Tuning an antibody against a bacterial ferredoxin-type protein

The target is a 4Fe-4S ferredoxin-type domain-containing protein from Bacteroidota. The site is a patch of loops and helices that mixes charged side chains with nonpolar ones.

Target sequence: MVRSDLKKSYNQKQIFSDNTNKNVFPEINYSICKVCGICVKACTVGAITLLNKKVVINKEKCTKCSNCVEACPKNAIILN

Starting antibody Fv: VH: EVQLLESGGGVVQPGGSLRLSCAASGFLLRGRMINWVRQAPGRGLEWVSAIYGRGGTTYYADSVKGRFTISRDNSKNTLYLQMNSLRAEDTAVYYCAKYLKRSYSSGENYSVIYWGQGTLVTVSS VL: DIVMTQSPLSLPVTPGEPASISCRSSQSLLEGYESDILDWYLQKPGQSPQLLIYLNDDRASGVPDRFSGSGSGTDFTLKISRVEAEDVGVYYCMQNFDDLRTFGQGTRLEIK

The predicted pose of the binder on its target:
């Protein structure tokens, strides 16, 4: 059974306005990021790299596909 | 409530084809990562395929590559697995599974995997 | 493919005692990052699998703190500090490091 707080987050209105459908650049919340590298591997255009123990997004290469947002298990990558 | 409901399983001869469906409710499939995972009778779990992102990037296990095709229809909020050239070793219960995650302002990071009930595919002559 | 190897495959445990399940990957799940991309699942009898641990040591929501994950690189351990009757089932580790996901073969935990 889905937990009650997950149901609160996924009501019909919230589901239809899911951020993964937006065409904007992703941003990394470094206070939440666990530096696991999943987003680097999820990025099919090589726009995300590890630099000095931080994952960084090259906005010139980014196609705004949102693969990294969906892949991040900590929800550290958001669409503004 | 979030629900995944698989269908389309059945008995088929080797070399045959089936299309499995996974109807999602309580969330939109568009842009989301969702997986097919199978479990042969009396055996462990085996990941089969995934689709995610707005561009619908797809991935397949080597054991099914070239024979299976994952796709989704966003207007029907439904995931599909087209299975061609079926073999006896493809006999399994097939699940669709969605990794659900949510962060709250309290700093809580919420993760759960939502699985369907499964649909049985039997490949036998 | 990254091969995940679990041991033991069968684990009889007395209620109230600790349990430990090992998982080894055929290659490092870290590669210069800071968190291993290793998940643990429990499949209780007659149920679909449920997530216990992700990123090696983060508990999924609702999972009791008697479950913990540890290890790094290629060697990982799931520990249950005190086994309870509801912990019966098959435990799987899974790597989510590359584009292809792979499960270990499973560890059946039983009450003896």
């Amino acid at each position: 059974m889905v937990r009650s707080d997950l149901k609160k987050s996924y009501n019909q209105k919230q589901i239809f306005s899911d951020n993964t459908n937006k065409n904007v650049f992703p941003e990394i919340n470094y206070s939440i990021c666990k530096v696991c590298g999943i987003c680097v591997k999820a990025c099919t255009v090589g726009a995300i790299t590890l630099l000095n123990k931080k994952v960084v997004i090259n906005k010139e290469k980014c196609t705004k596909c949102s693969n990294c947002v969906e892949a991040c298990p900590k929800n550290a990558i958001i669409l503004n | 409530e979030v629900q995944l409901l698989e269908s389309g399983g059945g008995v088929v001869q080797p070399g045959g084809s089936l299309r499995l469906s996974c109807a999602a409710s309580g969330f939109l499939l568009r842009g989301r990562m969702i997986n097919w995972v199978r479990q042969a009778p009396g055996r462990g779990l085996e990941w089969v395929s995934a689709i995610y992102g707005r561009g619908g990037t797809t991935y397949y296990a080597d054991s099914v590559k070239g024979r299976f095709t994952i796709s989704r229809d966003n207007s029907k909020n439904t995931l599909y697995l087209q299975m061609n050239s079926l073999r006896a070793e493809d006999t399994a219960v097939y699940y669709c599974a969605k990794y659900l995650k949510r962060s709250y302002s309290s700093g809580e990071n919420y993760s759960v995997i939502y699985w369907g009930q499964g649909t049985l595919v039997t490949v036998s002559s | 493919d990254i091969v995940m190897t679990q041991s033991p495959l069968s684990l009889p445990v007395t209620p109230g005692e600790p349990a430990s399940i090992s998982c080894r990957s055929s290659q490092s799940l870290l590669e210069g990052y800071e968190s291993d991309i290793l998940d643990w699942y429990l499949q209780k009898p007659g149920q679909s699998p449920q997530l216990l641990i992700y990123l090696n040591d983060d508990r999924a929501s609702g999972v009791p703190d008697r479950f913990s994950g540890s290890g790094s690189g290629t060697d990982f351990t799931l520990k249950i500090s005190r086994v309870e009757a509801e912990d019966v089932g098959v435990y799987y580790c899974m790597q989510n490091f590359d584009d292809l996901r792979t499960f270990g073969q499973g560890t059946r935990l039983e009450i003896k």

Antibody residues are marked HC (heavy chain) or LC (light chain) and numbered sequentially along each chain; unmarked residues belong to the target. At the start, HC sits around Glu70, while LC covers the stretch from Lys34 to Val40 and reaches Pro73 and Lys74. All structures and outcomes here are computed predictions about the interface, not measurements.

What happens with HC G53N/Y110E plus LC S61Q, when only HC Gly53 reaches the target, grazing Asn67? Predicted affinity holds level, so the starting design remains the current lead. The pose shifts and HC Asn53 hydrogen-bonds to Asn67, but this brings no net benefit.

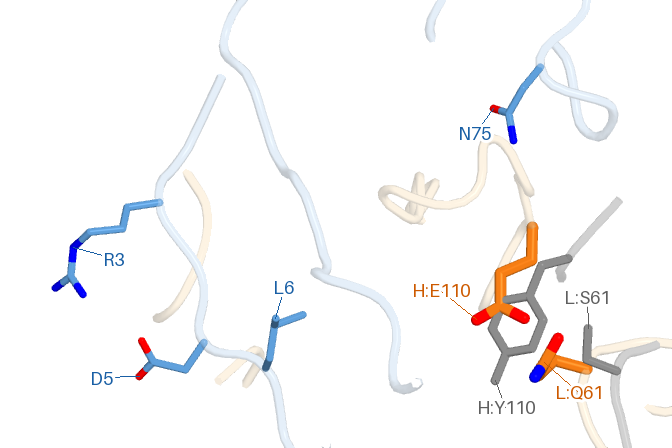
HC Y110E and LC S61Q, with old side chains gray, new ones orange, and target Arg3, Asp5, Leu6 and Asn75 blue. The close-ups each come from a single predicted structure, whose polar contacts are dashed; a bond that most other predictions lack is treated as absent in the text.

How does HC R102H with LC Y33H/S35M fare? HC Arg102 rests on Tyr10, LC Tyr33 covers Val35 to Gly37, Val40 and Leu50, and LC Ser35 hydrogen-bonds to the backbone of Lys34 and Val35. The mutant underperforms badly in silico and is dropped. No reliable pose emerges; disruption around Val35 is plausible, but no single mutation can be blamed.

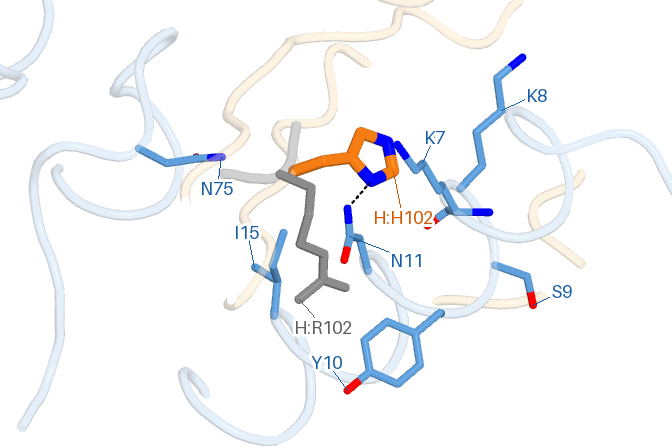
HC R102H near target Lys7 to Asn11, Ile15 and Asn75.

What about LC L55N alone, replacing a leucine nestled against Lys34, Cys36, Pro73 and Lys74? The predicted loss is large, and the leucine stays. The mutant cannot be placed with confidence, probably because a polar amide is a poor substitute on this largely nonpolar surface between two target loops.

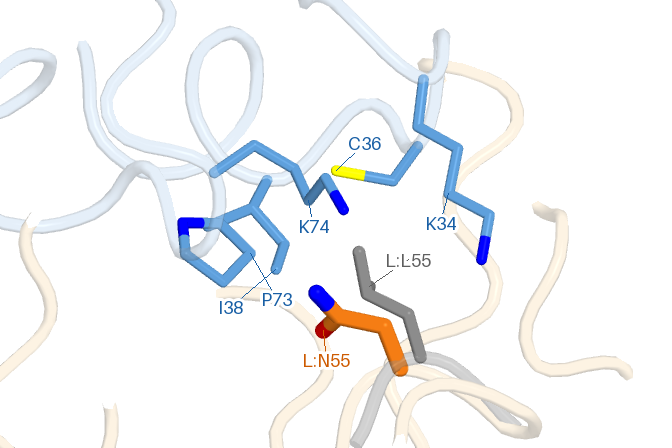
LC L55N laid onto the earlier pose, among target Lys34, Cys36, Ile38, Pro73 and Lys74.

Does HC V112W matter, where the valine has no lasting contact? The prediction is essentially unchanged, and the mutation is left behind. Although the pose moves, the tryptophan finds no steady partner either.

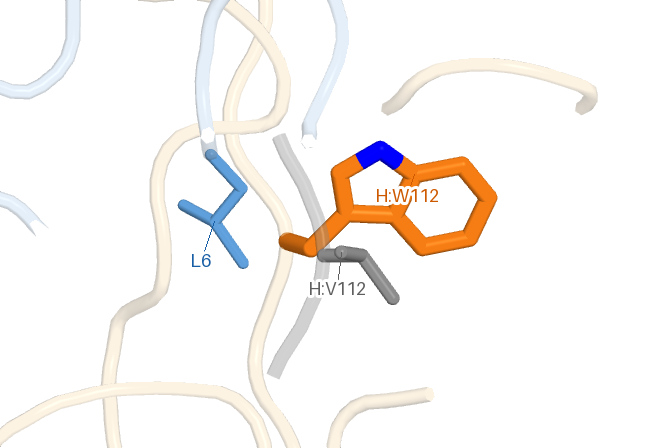
HC V112W with target Leu6.

What follows from LC I37V, which shortens a side chain lying against Cys36 and Ile38? Predicted affinity rises, and this mutant becomes the current lead. The valine touches the same residues in a shifted pose. A smaller side chain may let the surfaces settle together, though the contacts alone do not explain the gain.

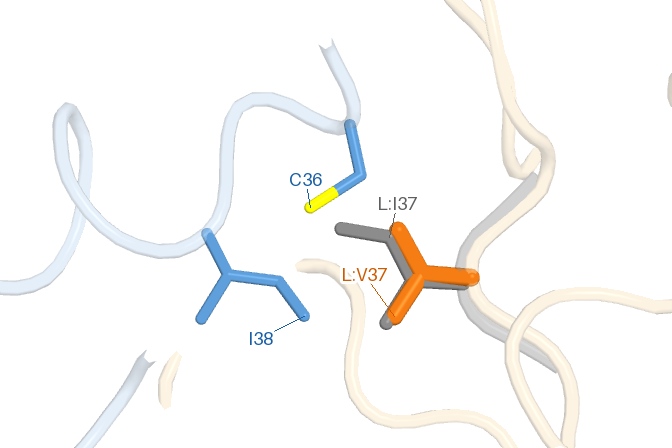
LC I37V beside target Cys36 and Ile38.

Where does HC Y52W/S103R with LC S35G land? HC Tyr52 began against Ala42 and Asn67, HC Ser103 has no steady partner, and LC Ser35 bonds to the Lys34 backbone and touches Cys36. It comes out far behind in the prediction and is discarded. With no trustworthy pose, crowding by tryptophan or loosening by glycine can only be guesses.

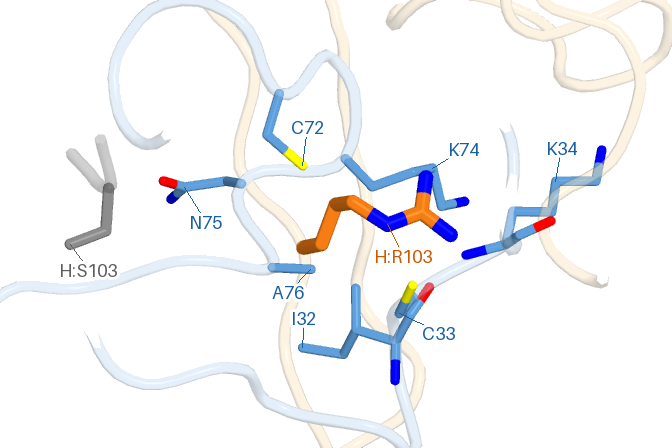
HC S103R laid onto the earlier pose, near target Ile32 to Lys34, Cys72, Lys74 and Asn75.

What does HC G107D do, adding charge where the glycine makes no regular contact? The result is a tie in silico, so the current lead stands. The aspartate also stays clear of the target, while HC Lys98 loses its salt bridge to Glu70 at no evident cost.

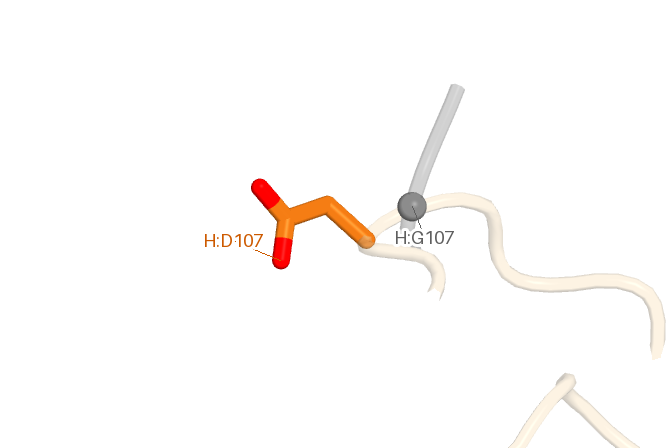
HC G107D, with no target residue close enough to draw.

And LC G32L/Y33H/D58A? LC Gly32 brushes Leu50, LC Tyr33 covers the patch around Val35, and LC Asp58 forms salt bridges with Lys34 and Lys74. The combination is predicted to weaken binding sharply and is rejected. Its pose is uncertain; lost charge pairing and reduced aromatic packing could both contribute.

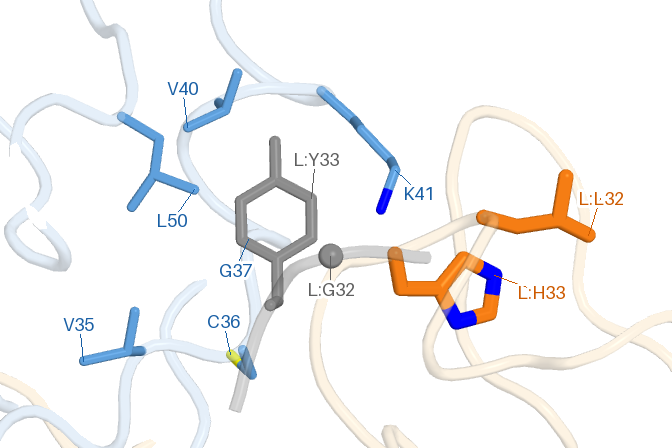
LC G32L/Y33H laid onto the earlier pose, by target Val35 to Gly37, Val40, Lys41 and Leu50.

How does HC R30M/R102Y with LC Y33R compare? HC Arg30 skims Asn21, HC Arg102 now skims Gln14 and Asn75, and LC Tyr33 keeps its broad footprint. Predicted affinity is about the same, and nothing is carried forward. LC Arg33 lies along Cys36 and Gly37 and bonds to the Cys36 backbone, while the new HC residues make only faint contact. That bond may offset the lost ring, so tyrosine does not appear indispensable.

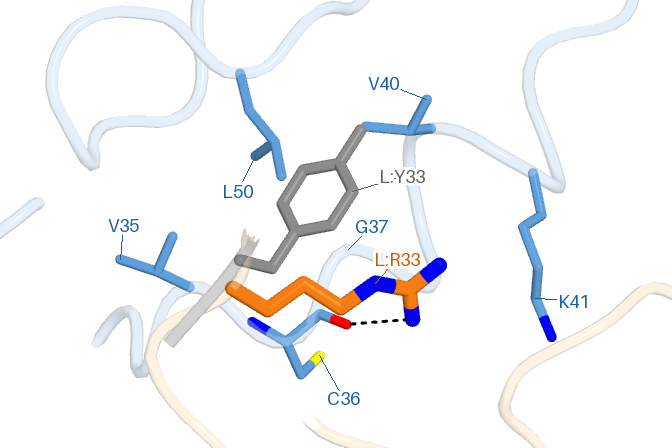
LC Y33R with target Val35 to Gly37, Val40, Lys41 and Leu50.

What comes of HC Y59F, removing the hydroxyl from a ring that lightly touches Lys41, Ala42 and Thr44? The mutant draws level in the prediction and is not kept. In a shifted pose, the phenylalanine has no steady contact and HC Asn109 bonds to Asn75. The hydroxyl probably contributes little.

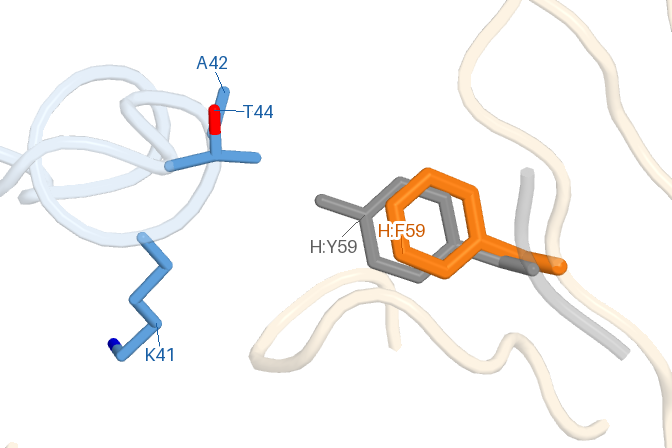
HC Y59F near target Lys41, Ala42 and Thr44.

What if HC G53R replaces the glycine that now grazes Cys65, Ser66 and Asn67? Predicted affinity falls, so the glycine remains. The arginine only brushes Asn67 and Glu70, the pose moves, and neighbouring HC Arg54 loses its backbone hydrogen bond with Cys65. Since asparagine was tolerated here in a combined mutant, arginine's length or charge is the likelier problem than having a side chain at all.

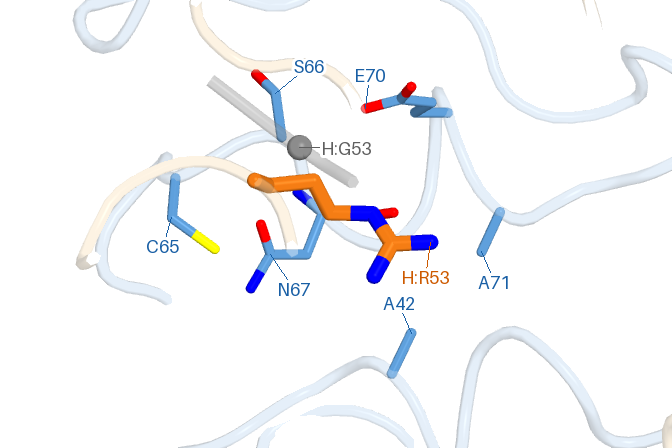
HC G53R among target Ala42, Cys65 to Asn67, Glu70 and Ala71.

How does LC D99L do, exchanging an aspartate that scarcely reaches Lys41? It outperforms the current lead in silico and takes over, retaining LC I37V. The leucine packs against Lys41 and Ala42, suggesting that this helical surface suits a nonpolar partner. The pose also adjusts: HC Tyr52 trades Asn67 for Ala71, and HC Arg30 bonds to Asn21.

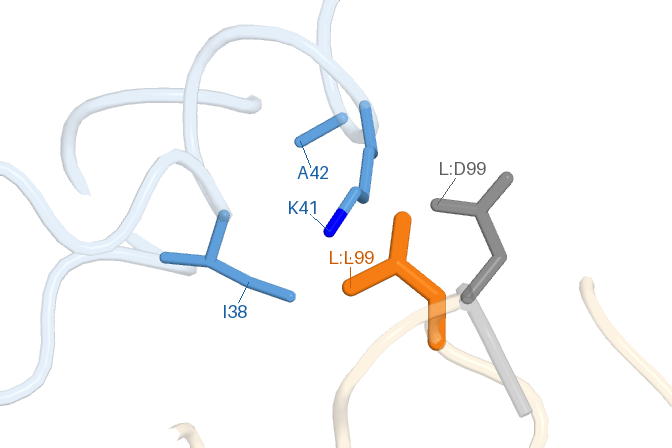
LC D99L beside target Ile38, Lys41 and Ala42.

What is the effect of HC Y52I with LC S35M/V37F? HC Tyr52 lies on Glu70 and Ala71, LC Ser35 holds the Lys34 backbone, and LC Val37 now just grazes Cys36. A large predicted loss rules this mutant out. HC Ile52 meets Asn67 and Glu70, while LC Met35 and LC Phe37 turn up against Lys74 and Pro73, respectively. The bulkier LC pair may displace its loop from Lys34, though no mutation is tested separately.

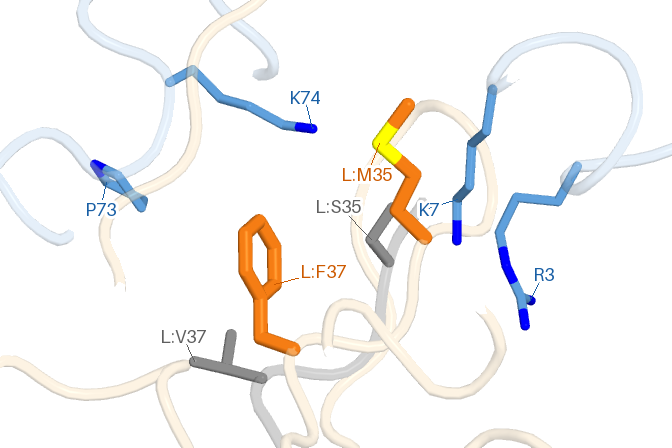
LC S35M/V37F, with the old binder laid onto the new pose, near target Arg3, Lys7, Pro73 and Lys74.

Does HC S105Y change anything, given that the serine has no stable contact? Predicted binding hardly moves, and the serine stays. The tyrosine only skims Tyr10, and a bond gained between HC Lys101 and the Glu70 backbone yields no clear advantage.

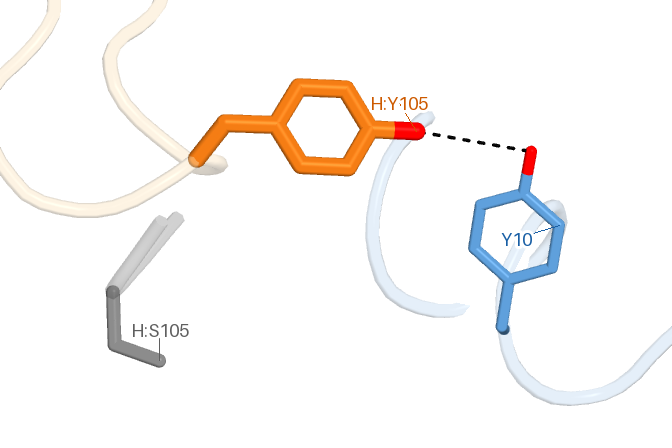
HC S105Y, with the old binder laid onto the new pose, near target Tyr10.

What about HC G31R/M33A/Y99R? HC Gly31 brushes Thr20, Ser66 and Glu70, HC Met33 touches Glu70 and bonds to it through its own backbone, and HC Tyr99 bonds to the Pro73 backbone. The mutant comes out ahead in the prediction and becomes the current lead. HC Arg31 makes a backbone hydrogen bond to Ser66, HC Ala33 preserves the Glu70 contacts, and HC Arg99 rests on Pro73. As the pose shifts, LC Ser35 regains its backbone bond with Val35, though some HC polar contacts disappear. The gain may reflect overall fit and belongs to the set.

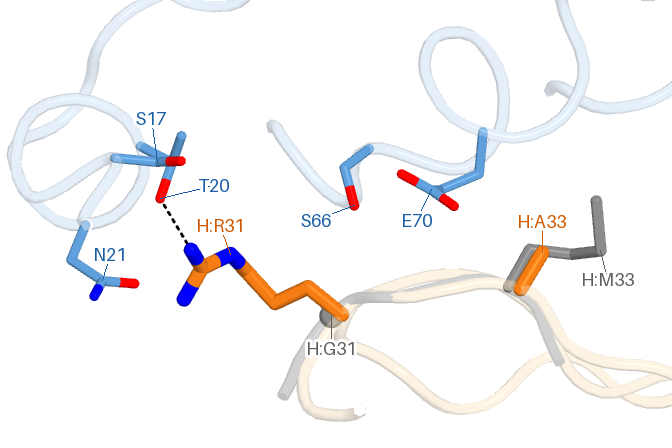
HC G31R/M33A near target Ser17, Thr20, Asn21, Ser66 and Glu70.

How does HC L100S fare, when the leucine, initially against Tyr10, no longer has a steady partner? It neither gains nor loses appreciably in silico and is not adopted. The serine is similarly unengaged, and the shifted pose again lacks the salt bridge from HC Lys98 to Glu70.

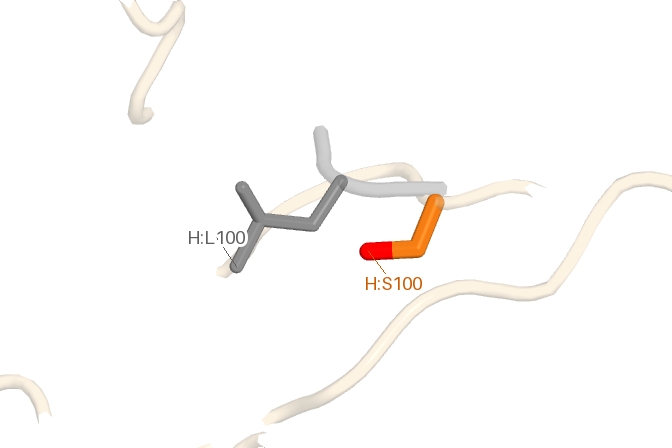
HC L100S, with no target residue near enough to show.

The best design carries HC G31R/M33A/Y99R and LC I37V/D99L. It far outperforms the start in silico, with a confidently predicted interface.

Final sequence: VH: EVQLLESGGGVVQPGGSLRLSCAASGFLLRRRAINWVRQAPGRGLEWVSAIYGRGGTTYYADSVKGRFTISRDNSKNTLYLQMNSLRAEDTAVYYCAKRLKRSYSSGENYSVIYWGQGTLVTVSS VL: DIVMTQSPLSLPVTPGEPASISCRSSQSLLEGYESDVLDWYLQKPGQSPQLLIYLNDDRASGVPDRFSGSGSGTDFTLKISRVEAEDVGVYYCMQNFDLLRTFGQGTRLEIK

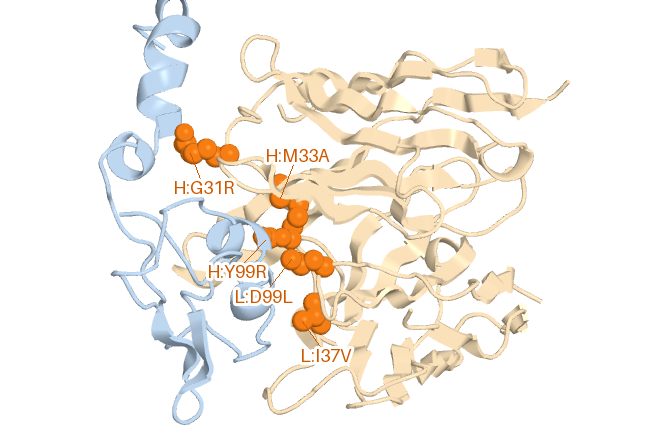
The final complex, with the target pale blue, the binder pale orange, and side chains that differ from the start as orange spheres.

The predictions favor a light chain that fits closely over Lys34 to Gly37 and spans to Pro73 and Lys74. Single mutations give the clearest preferences: leucine over asparagine at LC 55, valine over isoleucine at LC 37, and leucine over aspartate at LC 99, which ends up against Ile38 and Ala42. Combined mutants suggest, less firmly, keeping small LC Ser35 for backbone hydrogen bonding and acidic LC Asp58 for the lysines. LC 33 suits tyrosine and appears to tolerate arginine, whereas histidine occurs only in mutants with large predicted losses.

On the heavy chain, they favor surrounding Glu70 with a positive charge from HC Arg32, the backbone of HC 33, where alanine suffices, and the ring of HC Tyr52. The arginines at HC 31 and HC 99 are supported only together with that alanine. The predictions argue against arginine at HC 53 and, tentatively, against added bulk at LC 35 and LC 37, and they show little return from changing HC loop residues that lack steady contact with the target.